# Substitutions in a minibinder against a bacterial deaminase

The target was a bacterial 2-iminobutanoate/2-iminopropanoate deaminase, and the binder an 85-residue miniprotein.

Target sequence: MKKVLIEQEPIGHYTPGMISNGNLYISGQTSVDPATGKPAIGGIHAETFMALQKMEVVLQASGLTKEAVVMCRVYITSADLWADVNEAYAQFFGSHKPARAIIPIKELSHGCLIELEAIAELKG

Starting binder: MKVKLKVKVFRFKNGSKIVEAEFSGKVPPYFLLKPDGDIVPIQPSAKLTKLQKEVVKEAVKELLEKHAGDKNFKNISLSIIYKER

Predicted complex (target, then binder):
């Protein structure tokens, strides 16, 4: 097993991405702008795109695109957000449909409405 | 230096719009398109140069005008080349 740490200095005890056995494991991505400590501007659609963009940064650092994502787990702070999250998520991925769960949770830090984690497959 | 820009506009049921502006092959930044036609990055700390902002706003305006009345333009894009510096 080989681990490749991809760049990022997280403030918590985690690595932004981990490569093992041909897969990239992407740590949870909130909608937080690290420079301000606040969620992206524009409500749930913008927060969803911000979280997904931060995931794309990790993908690109590993030489992958969003089409390499095989599993995405999405955590939202209210079931009422499901439809809006799904709308933004679907437009972001287009024709690519990863395995997915969208799970309502209580509160996220910094007032975020969404966090997501993902698994991508390296080309073999 | 010539820069290639590819613009996409995403529309949501609540009337909000997000702009994807891909500069030179990096992970594209996303912008909230405000009702007055102004754009702001969804990441509050991110900044555009004055030229970048104007080029993106003009590309968005052109894209929306070309597809006025089209309800399904989510995959519609416009590529331009402009000189930076």
């Amino acid at each position: 097993m080989k681990k490749v740490l991809i760049e990022q200095e997280p403030i918590g005890h985690y690595t932004p991405g981990m490569i093992s056995n041909g897969n990239l494991y992407i740590s949870g991505q909130t909608s937080v702008d690290p420079a301000t400590g606040k969620p992206a501007i524009g409500g749930i659609h913008a927060e969803t795109f911000m979280a997904l963009q931060k995931m794309e940064v990790v993908l690109q650092a590993s030489g992958l695109t969003k089409e390499a994502v095989v599993m995405c787990r999405v955590y939202i702070t209210s079931a009422d957000l499901w439809a809006d999250v799904n709308e933004a998520y679907a437009q972001f991925f287009g024709s690519h449909k990863p395995a997915r769960a969208i799970i309502p949770i209580k509160e996220l830090s910094h007032g975020c409405l969404i966090e997501l984690e993902a698994i991508a497959e390296l080309k073999g | 230096m010539k820069v290639k820009l590819k613009v996409k506009v995403f529309r949501f049921k609540n009337g909000s719009k997000i702009v994807e502006a891909e500069f030179s092959g990096k992970v594209p930044p996303y912008f909230l398109l405000k009702p007055d036609g102004d754009i702001v990055p969804i990441q509050p700390s991110a900044k555009l140069t004055k030229l970048q902002k104007e080029v993106v706003k003009e590309a968005v305006k052109e894209l929306l005008e070309k597809h006025a009345g089209d309800k399904n333009f989510k995959n519609i894009s416009l590529s331009i080349i402009y000189k930076e510096r």

The target's site comprised a helical surface, including H45, A46, F49, M50, Q53, Q60, E87 and Q91, and neighbouring loop residues such as D33, I41 and G42. All structures and binding outcomes here were computational predictions, never measurements.

Each step made substitutions in the baseline, the best binder up to that point.

## Step 1

The first variant combined F10H, L32N, A46V and N75S. F10 had packed against target F49 and Q91, and L32 against target G42; binder A46 and N75 had no steady contacts.

The result was a predicted gain, and all four entered the baseline. H10 kept both partners, while N32 hydrogen-bonded to the backbone of target I41. An amide plausibly suited that exposed backbone better than leucine, though no substitution was isolated.

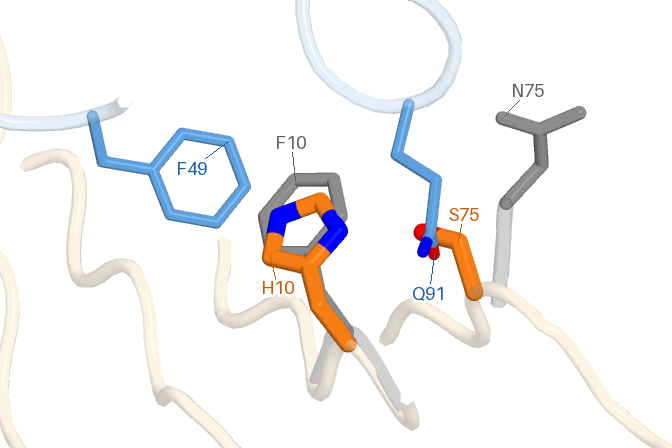
F10H and N75S beside target F49 and Q91, with old side chains gray, new ones orange and target residues blue. Throughout, dashed lines are the polar contacts of just the one model drawn; only those that persist from model to model count as bonds in the text.

## Step 2

S16E and I42V came next. S16 had grazed target H45; I42 had packed on target A40, A46 and M50 and paired backbones with I41.

A large predicted loss followed. E16 hydrogen-bonded to H45, while V42 kept the backbone pairing but no longer reached M50. Either the added charge or the reduced packing could have been responsible.

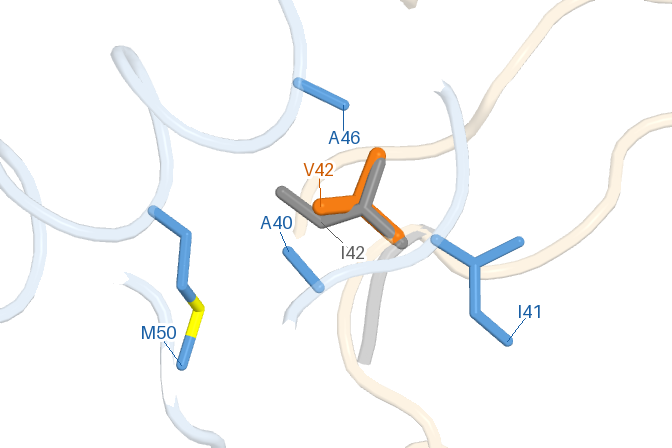
I42V with target A40, I41, A46 and M50.

## Step 3

This step joined P28K, N32D, Q43F and K74R. N32 had bonded to target I41, and Q43 to target D33 while packing on M50. P28 and K74 had made only glancing contacts.

Predicted binding fell sharply. F43 packed on target D33, P34 and M50, but both side-chain hydrogen bonds disappeared. That probably mattered: neither aspartate nor phenylalanine can donate one as an amide does.

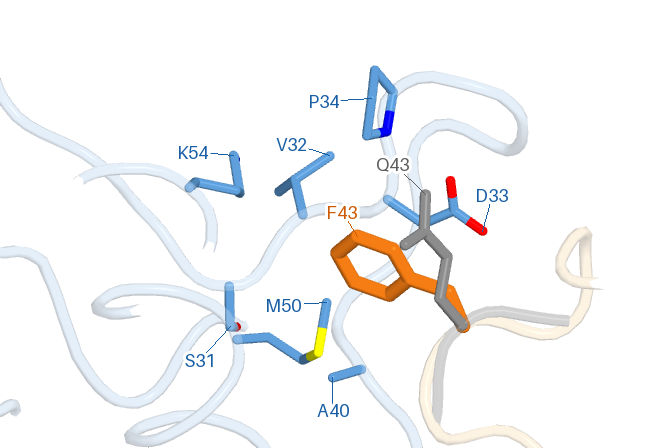
Q43F with target D33, P34 and M50.

## Step 4

I18Q, G25T, V27H and Y30L altered residues along the target's helical face. I18 had rested on target H45, A46 and F49, V27 on Q53, E56, V57 and Q60, and Y30 on F49 and Q53. G25 had bonded to Q60 through its backbone.

The predicted loss was large, and no reliable pose emerged. Disturbing several nonpolar contacts together was a plausible cause.

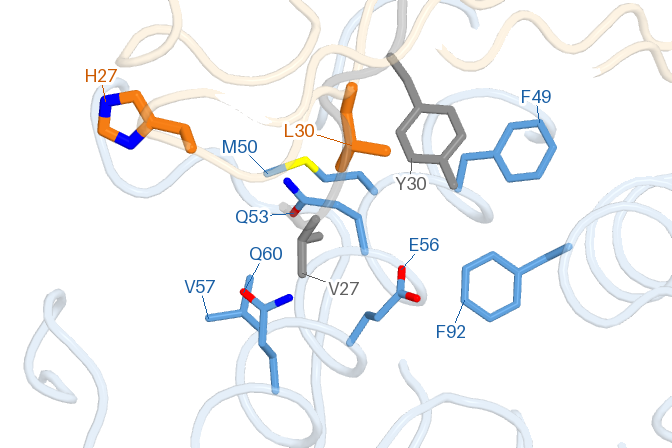
V27H and Y30L laid onto the baseline pose, near target F49, Q53, V57 and Q60.

## Step 5

K13N and V27T were paired. K13 had packed on target E87 and bonded to it through the backbone; V27 had lain against target Q53, E56, V57 and Q60.

Together they brought a large predicted loss. New hydrogen bonds linked N13 to E87 and T27 to Q60, but packing at position 27 shrank and G25 lost its bond. The polar additions apparently could not replace that fit, or lysine's charge near E87.

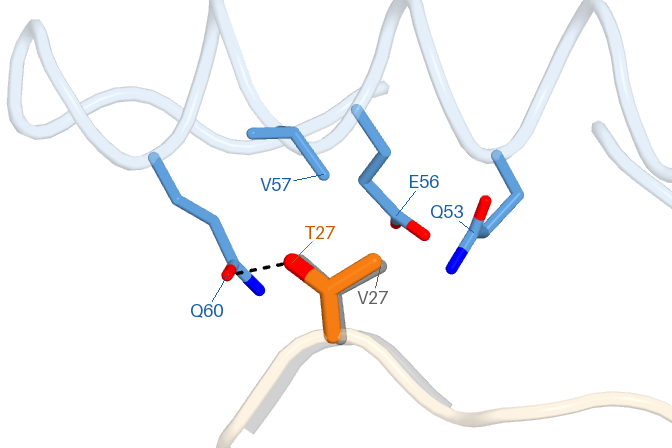
V27T with target Q53, E56, V57 and Q60.

## Step 6

The substitutions were I18M, K26L, N32I and S75G. I18 had contacted target H45, A46 and F49, and N32 the I41 backbone; K26 and S75 had merely brushed the target.

The variant suffered a steep predicted loss. M18 kept the same neighbours, while I32 packed on I41 without a hydrogen bond. That missing bond was one candidate, methionine's flexibility another.

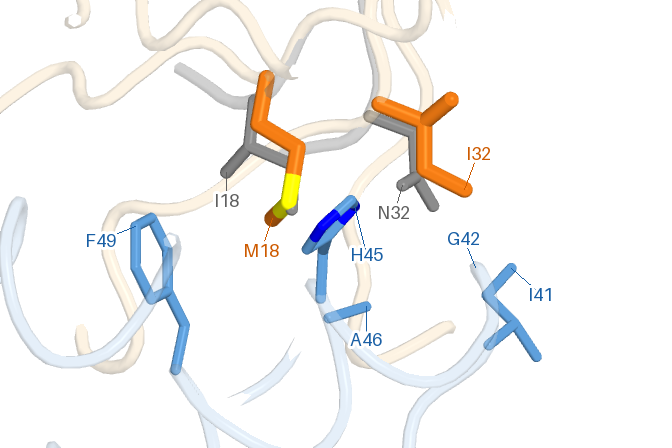
I18M and N32I with target I41, G42, H45, A46 and F49.

## Step 7

R11T accompanied P28Q. R11 had made a backbone hydrogen bond to target Q91, and P28 had skimmed target Q53 and E56.

Predicted binding dropped heavily. T11 kept its bond and Q28 gained a backbone bond to Q53, but G25 lost Q60 and V27 lost Q53. The same two contacts had vanished with P28K, suggesting that proline held this loop in shape.

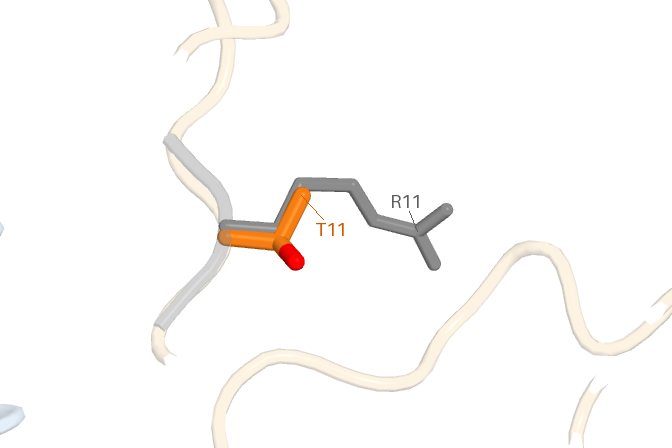
R11T, with no target residue close enough to draw.

## Step 8

N14F was combined with I18T. N14 had just reached target H45, whereas I18 had packed on H45, A46 and F49.

This gave a large predicted loss, without a dependable pose. As with I18Q, a polar residue may have been unsuited to that largely nonpolar patch, though F14 could also have interfered.

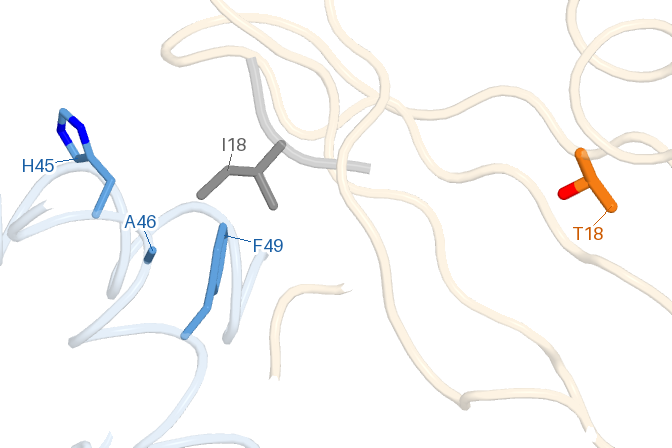
I18T laid onto the baseline pose, beside target H45, A46 and F49.

## Step 9

Y30F, I42L, Q43L and S75F went in together. Y30 had packed on target F49 and Q53, I42 had paired with the I41 backbone, Q43 had bonded to D33, and S75 had grazed Q91.

The outcome was a large predicted loss. The binder shifted, and although F30 reached target F92, the bonds from positions 42 and 43 were gone. Extra hydrophobic surface seemed a poor substitute for those anchors.

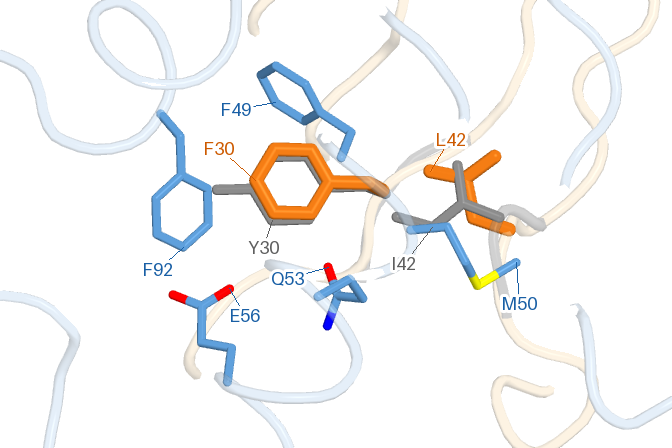
I42L and Y30F near target F49, M50, Q53 and F92, with the old binder laid onto the new pose.

## Step 10

H10V and P28L replaced a ring lying on target F49 and Q91 and the proline beside target Q53 and E56.

Predicted binding declined steeply. V10 retained only Q91, binder F12 lost its Q91 contact, and G25 again lost Q60. Valine was probably too short to cover F49, although removing proline may also have contributed.

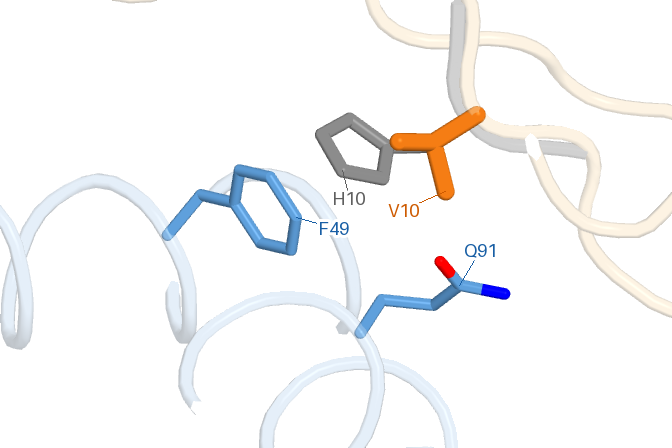
H10V with target F49 and Q91.

## Step 11

This variant carried A21V, K26E, V27L and I42L. V27 had sat against target Q53, E56, V57 and Q60, and I42 against A40, I41, A46 and M50. A21 and K26 had made little or no contact.

A large predicted loss resulted, with a shifted pose. L27 only brushed Q60, L42 moved to target P34, and Q43 left D33. Both variants containing L42 had shifted and lost the I41 pairing, hinting that position 42 preferred a β-branched side chain.

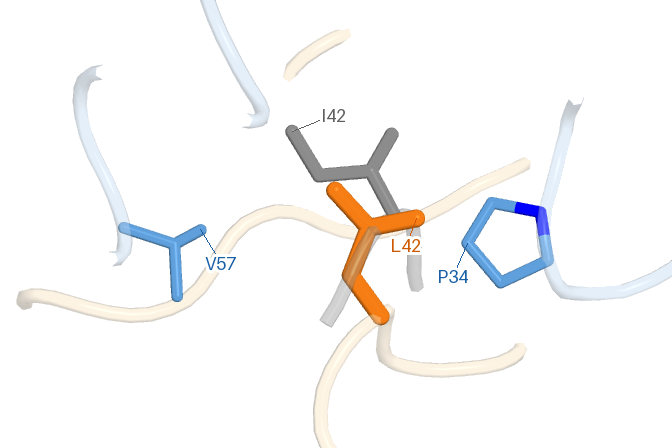
I42L with target P34 and V57, with the old binder laid onto the new pose.

## Step 12

R11E and Q43M changed the residues that had hydrogen-bonded to target Q91 and D33, respectively.

The pair produced a heavy predicted loss. E11 kept its backbone bond; M43 packed on D33 and M50 but lacked glutamine's hydrogen bond. Losing that donor was a likely cost, alongside any effect of the charge reversal.

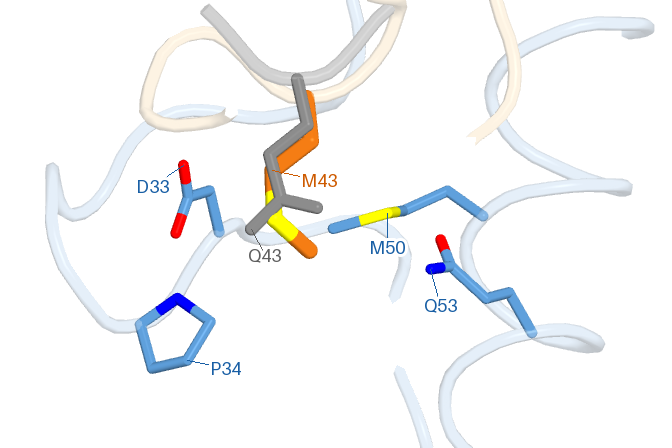
Q43M with target D33, P34, M50 and Q53.

## Step 13

M1G and N14S affected the periphery: M1 had no steady contact, and N14 had grazed target H45.

There was a predicted loss, milder than the preceding ones. S14 still grazed H45, and the contacts offered no explanation.

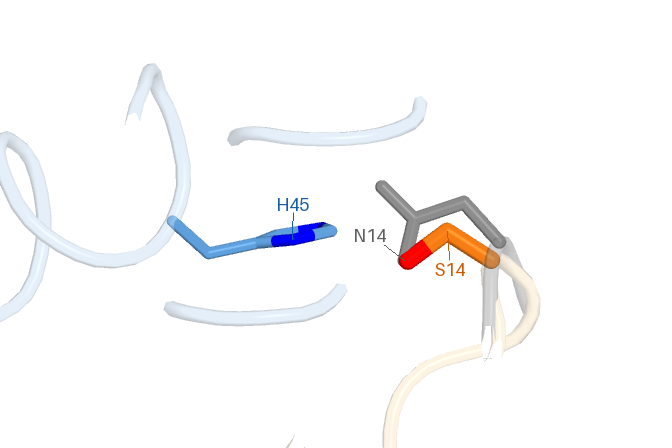
N14S beside target H45.

## Step 14

P29L was paired with I42V. P29 had no steady contact; I42 had packed on target A40, A46 and M50 and bonded to I41.

This yielded a predicted gain, and both joined the baseline. L29 lightly touched target Q53, while V42 kept I41 and A46 but gave up A40 and M50. The contacts did not explain the improvement. Since I42V also appeared in step 2, either S16E had been the liability there or L29 compensated here.

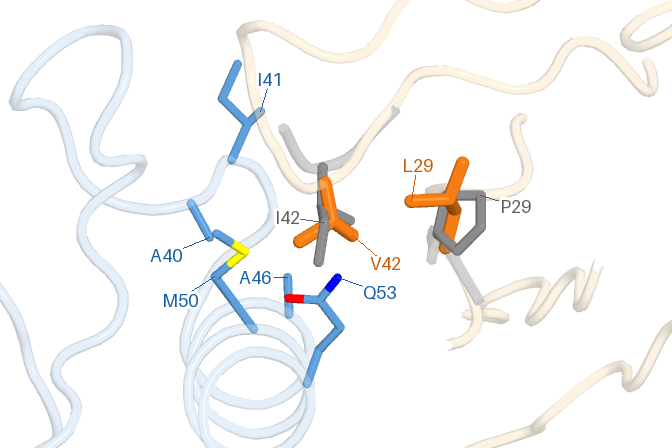
I42V and P29L with target A40, I41, A46, M50 and Q53.

## Step 15

N14D and P41T replaced binder residues that had lightly touched target H45 and I41, respectively.

The predicted loss was large. D14 still brushed H45, but T41 had no steady contact and Q43 lost its bond to D33. Binder P41 may have braced the following loop.

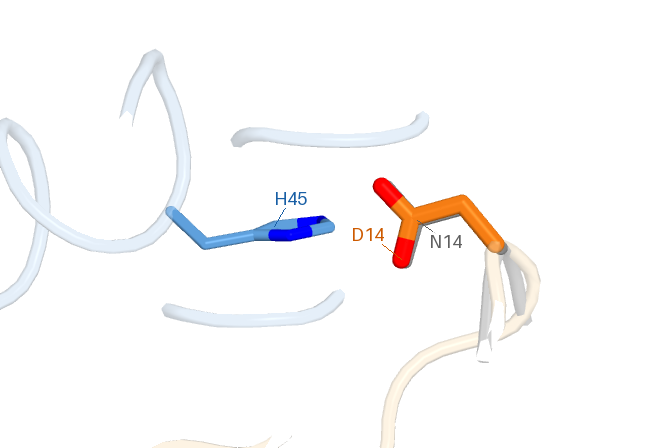
N14D beside target H45.

## Step 16

L29H came with N32T. L29 had skimmed target Q53, and N32 had bonded to the target I41 backbone.

The change brought a predicted loss. H29 still skimmed Q53, while T32 only grazed I41 and G42, perhaps too short to make asparagine's bond.

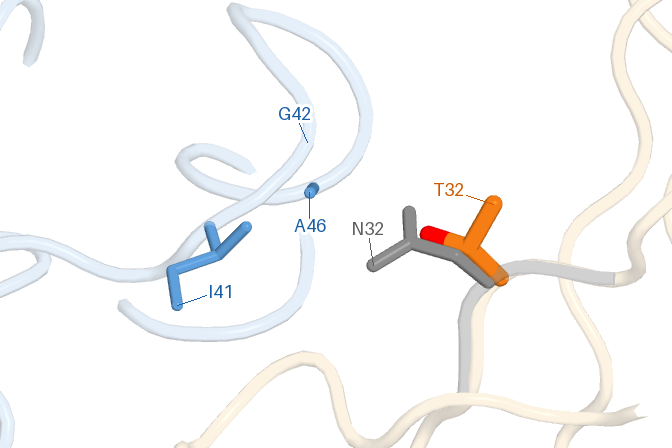
N32T with target I41, G42 and A46.

## Step 17

F12Y and K13Y altered adjacent residues. F12 had nestled among target H45, F49, E87, A88 and Q91, and K13 had lain against E87.

A large predicted loss left no trustworthy pose. The pocket may have lacked room for a hydroxyl, or E87 may have needed its lysine neighbour.

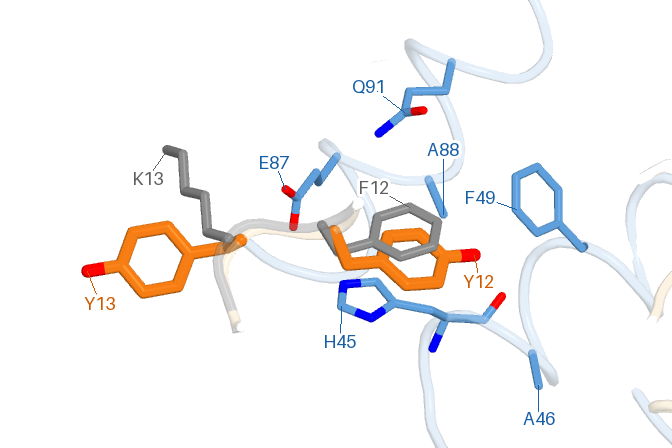
F12Y and K13Y laid onto the baseline pose, near target H45, F49, E87, A88 and Q91.

## What this target wants from a binder

The best design came from step 14 and carried F10H, P29L, L32N, I42V, A46V and N75S. It showed a large predicted gain over the start, with a confidently modelled interface.

Final binder: MKVKLKVKVHRFKNGSKIVEAEFSGKVPLYFNLKPDGDIVPVQPSVKLTKLQKEVVKEAVKELLEKHAGDKNFKSISLSIIYKER

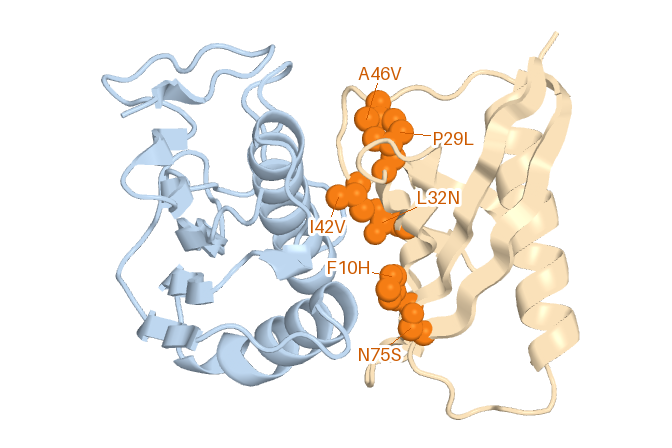
The final complex, with the target pale blue, the binder pale orange and substituted side chains as orange spheres.

Substitutions always came in groups, so individual preferences remained inferences. Around target F49, the predictions favored rings at binder positions 10, 12 and 30 and isoleucine at 18, with H10 also hydrogen-bonding to Q91. They favored compact, nonpolar V27 near target V57, and K13 beside target E87.

At the target's loops, they favored amide donors, N32 for the I41 backbone and Q43 for D33, supported by binder P44 and S45. Position 42 suited a β-branched residue that preserved backbone pairing with I41.

The predictions disfavored polar replacements at binder positions 18 and 27, leucine at 42, removal of P28 or P41, and exchanging either amide's hydrogen bond for hydrophobic bulk.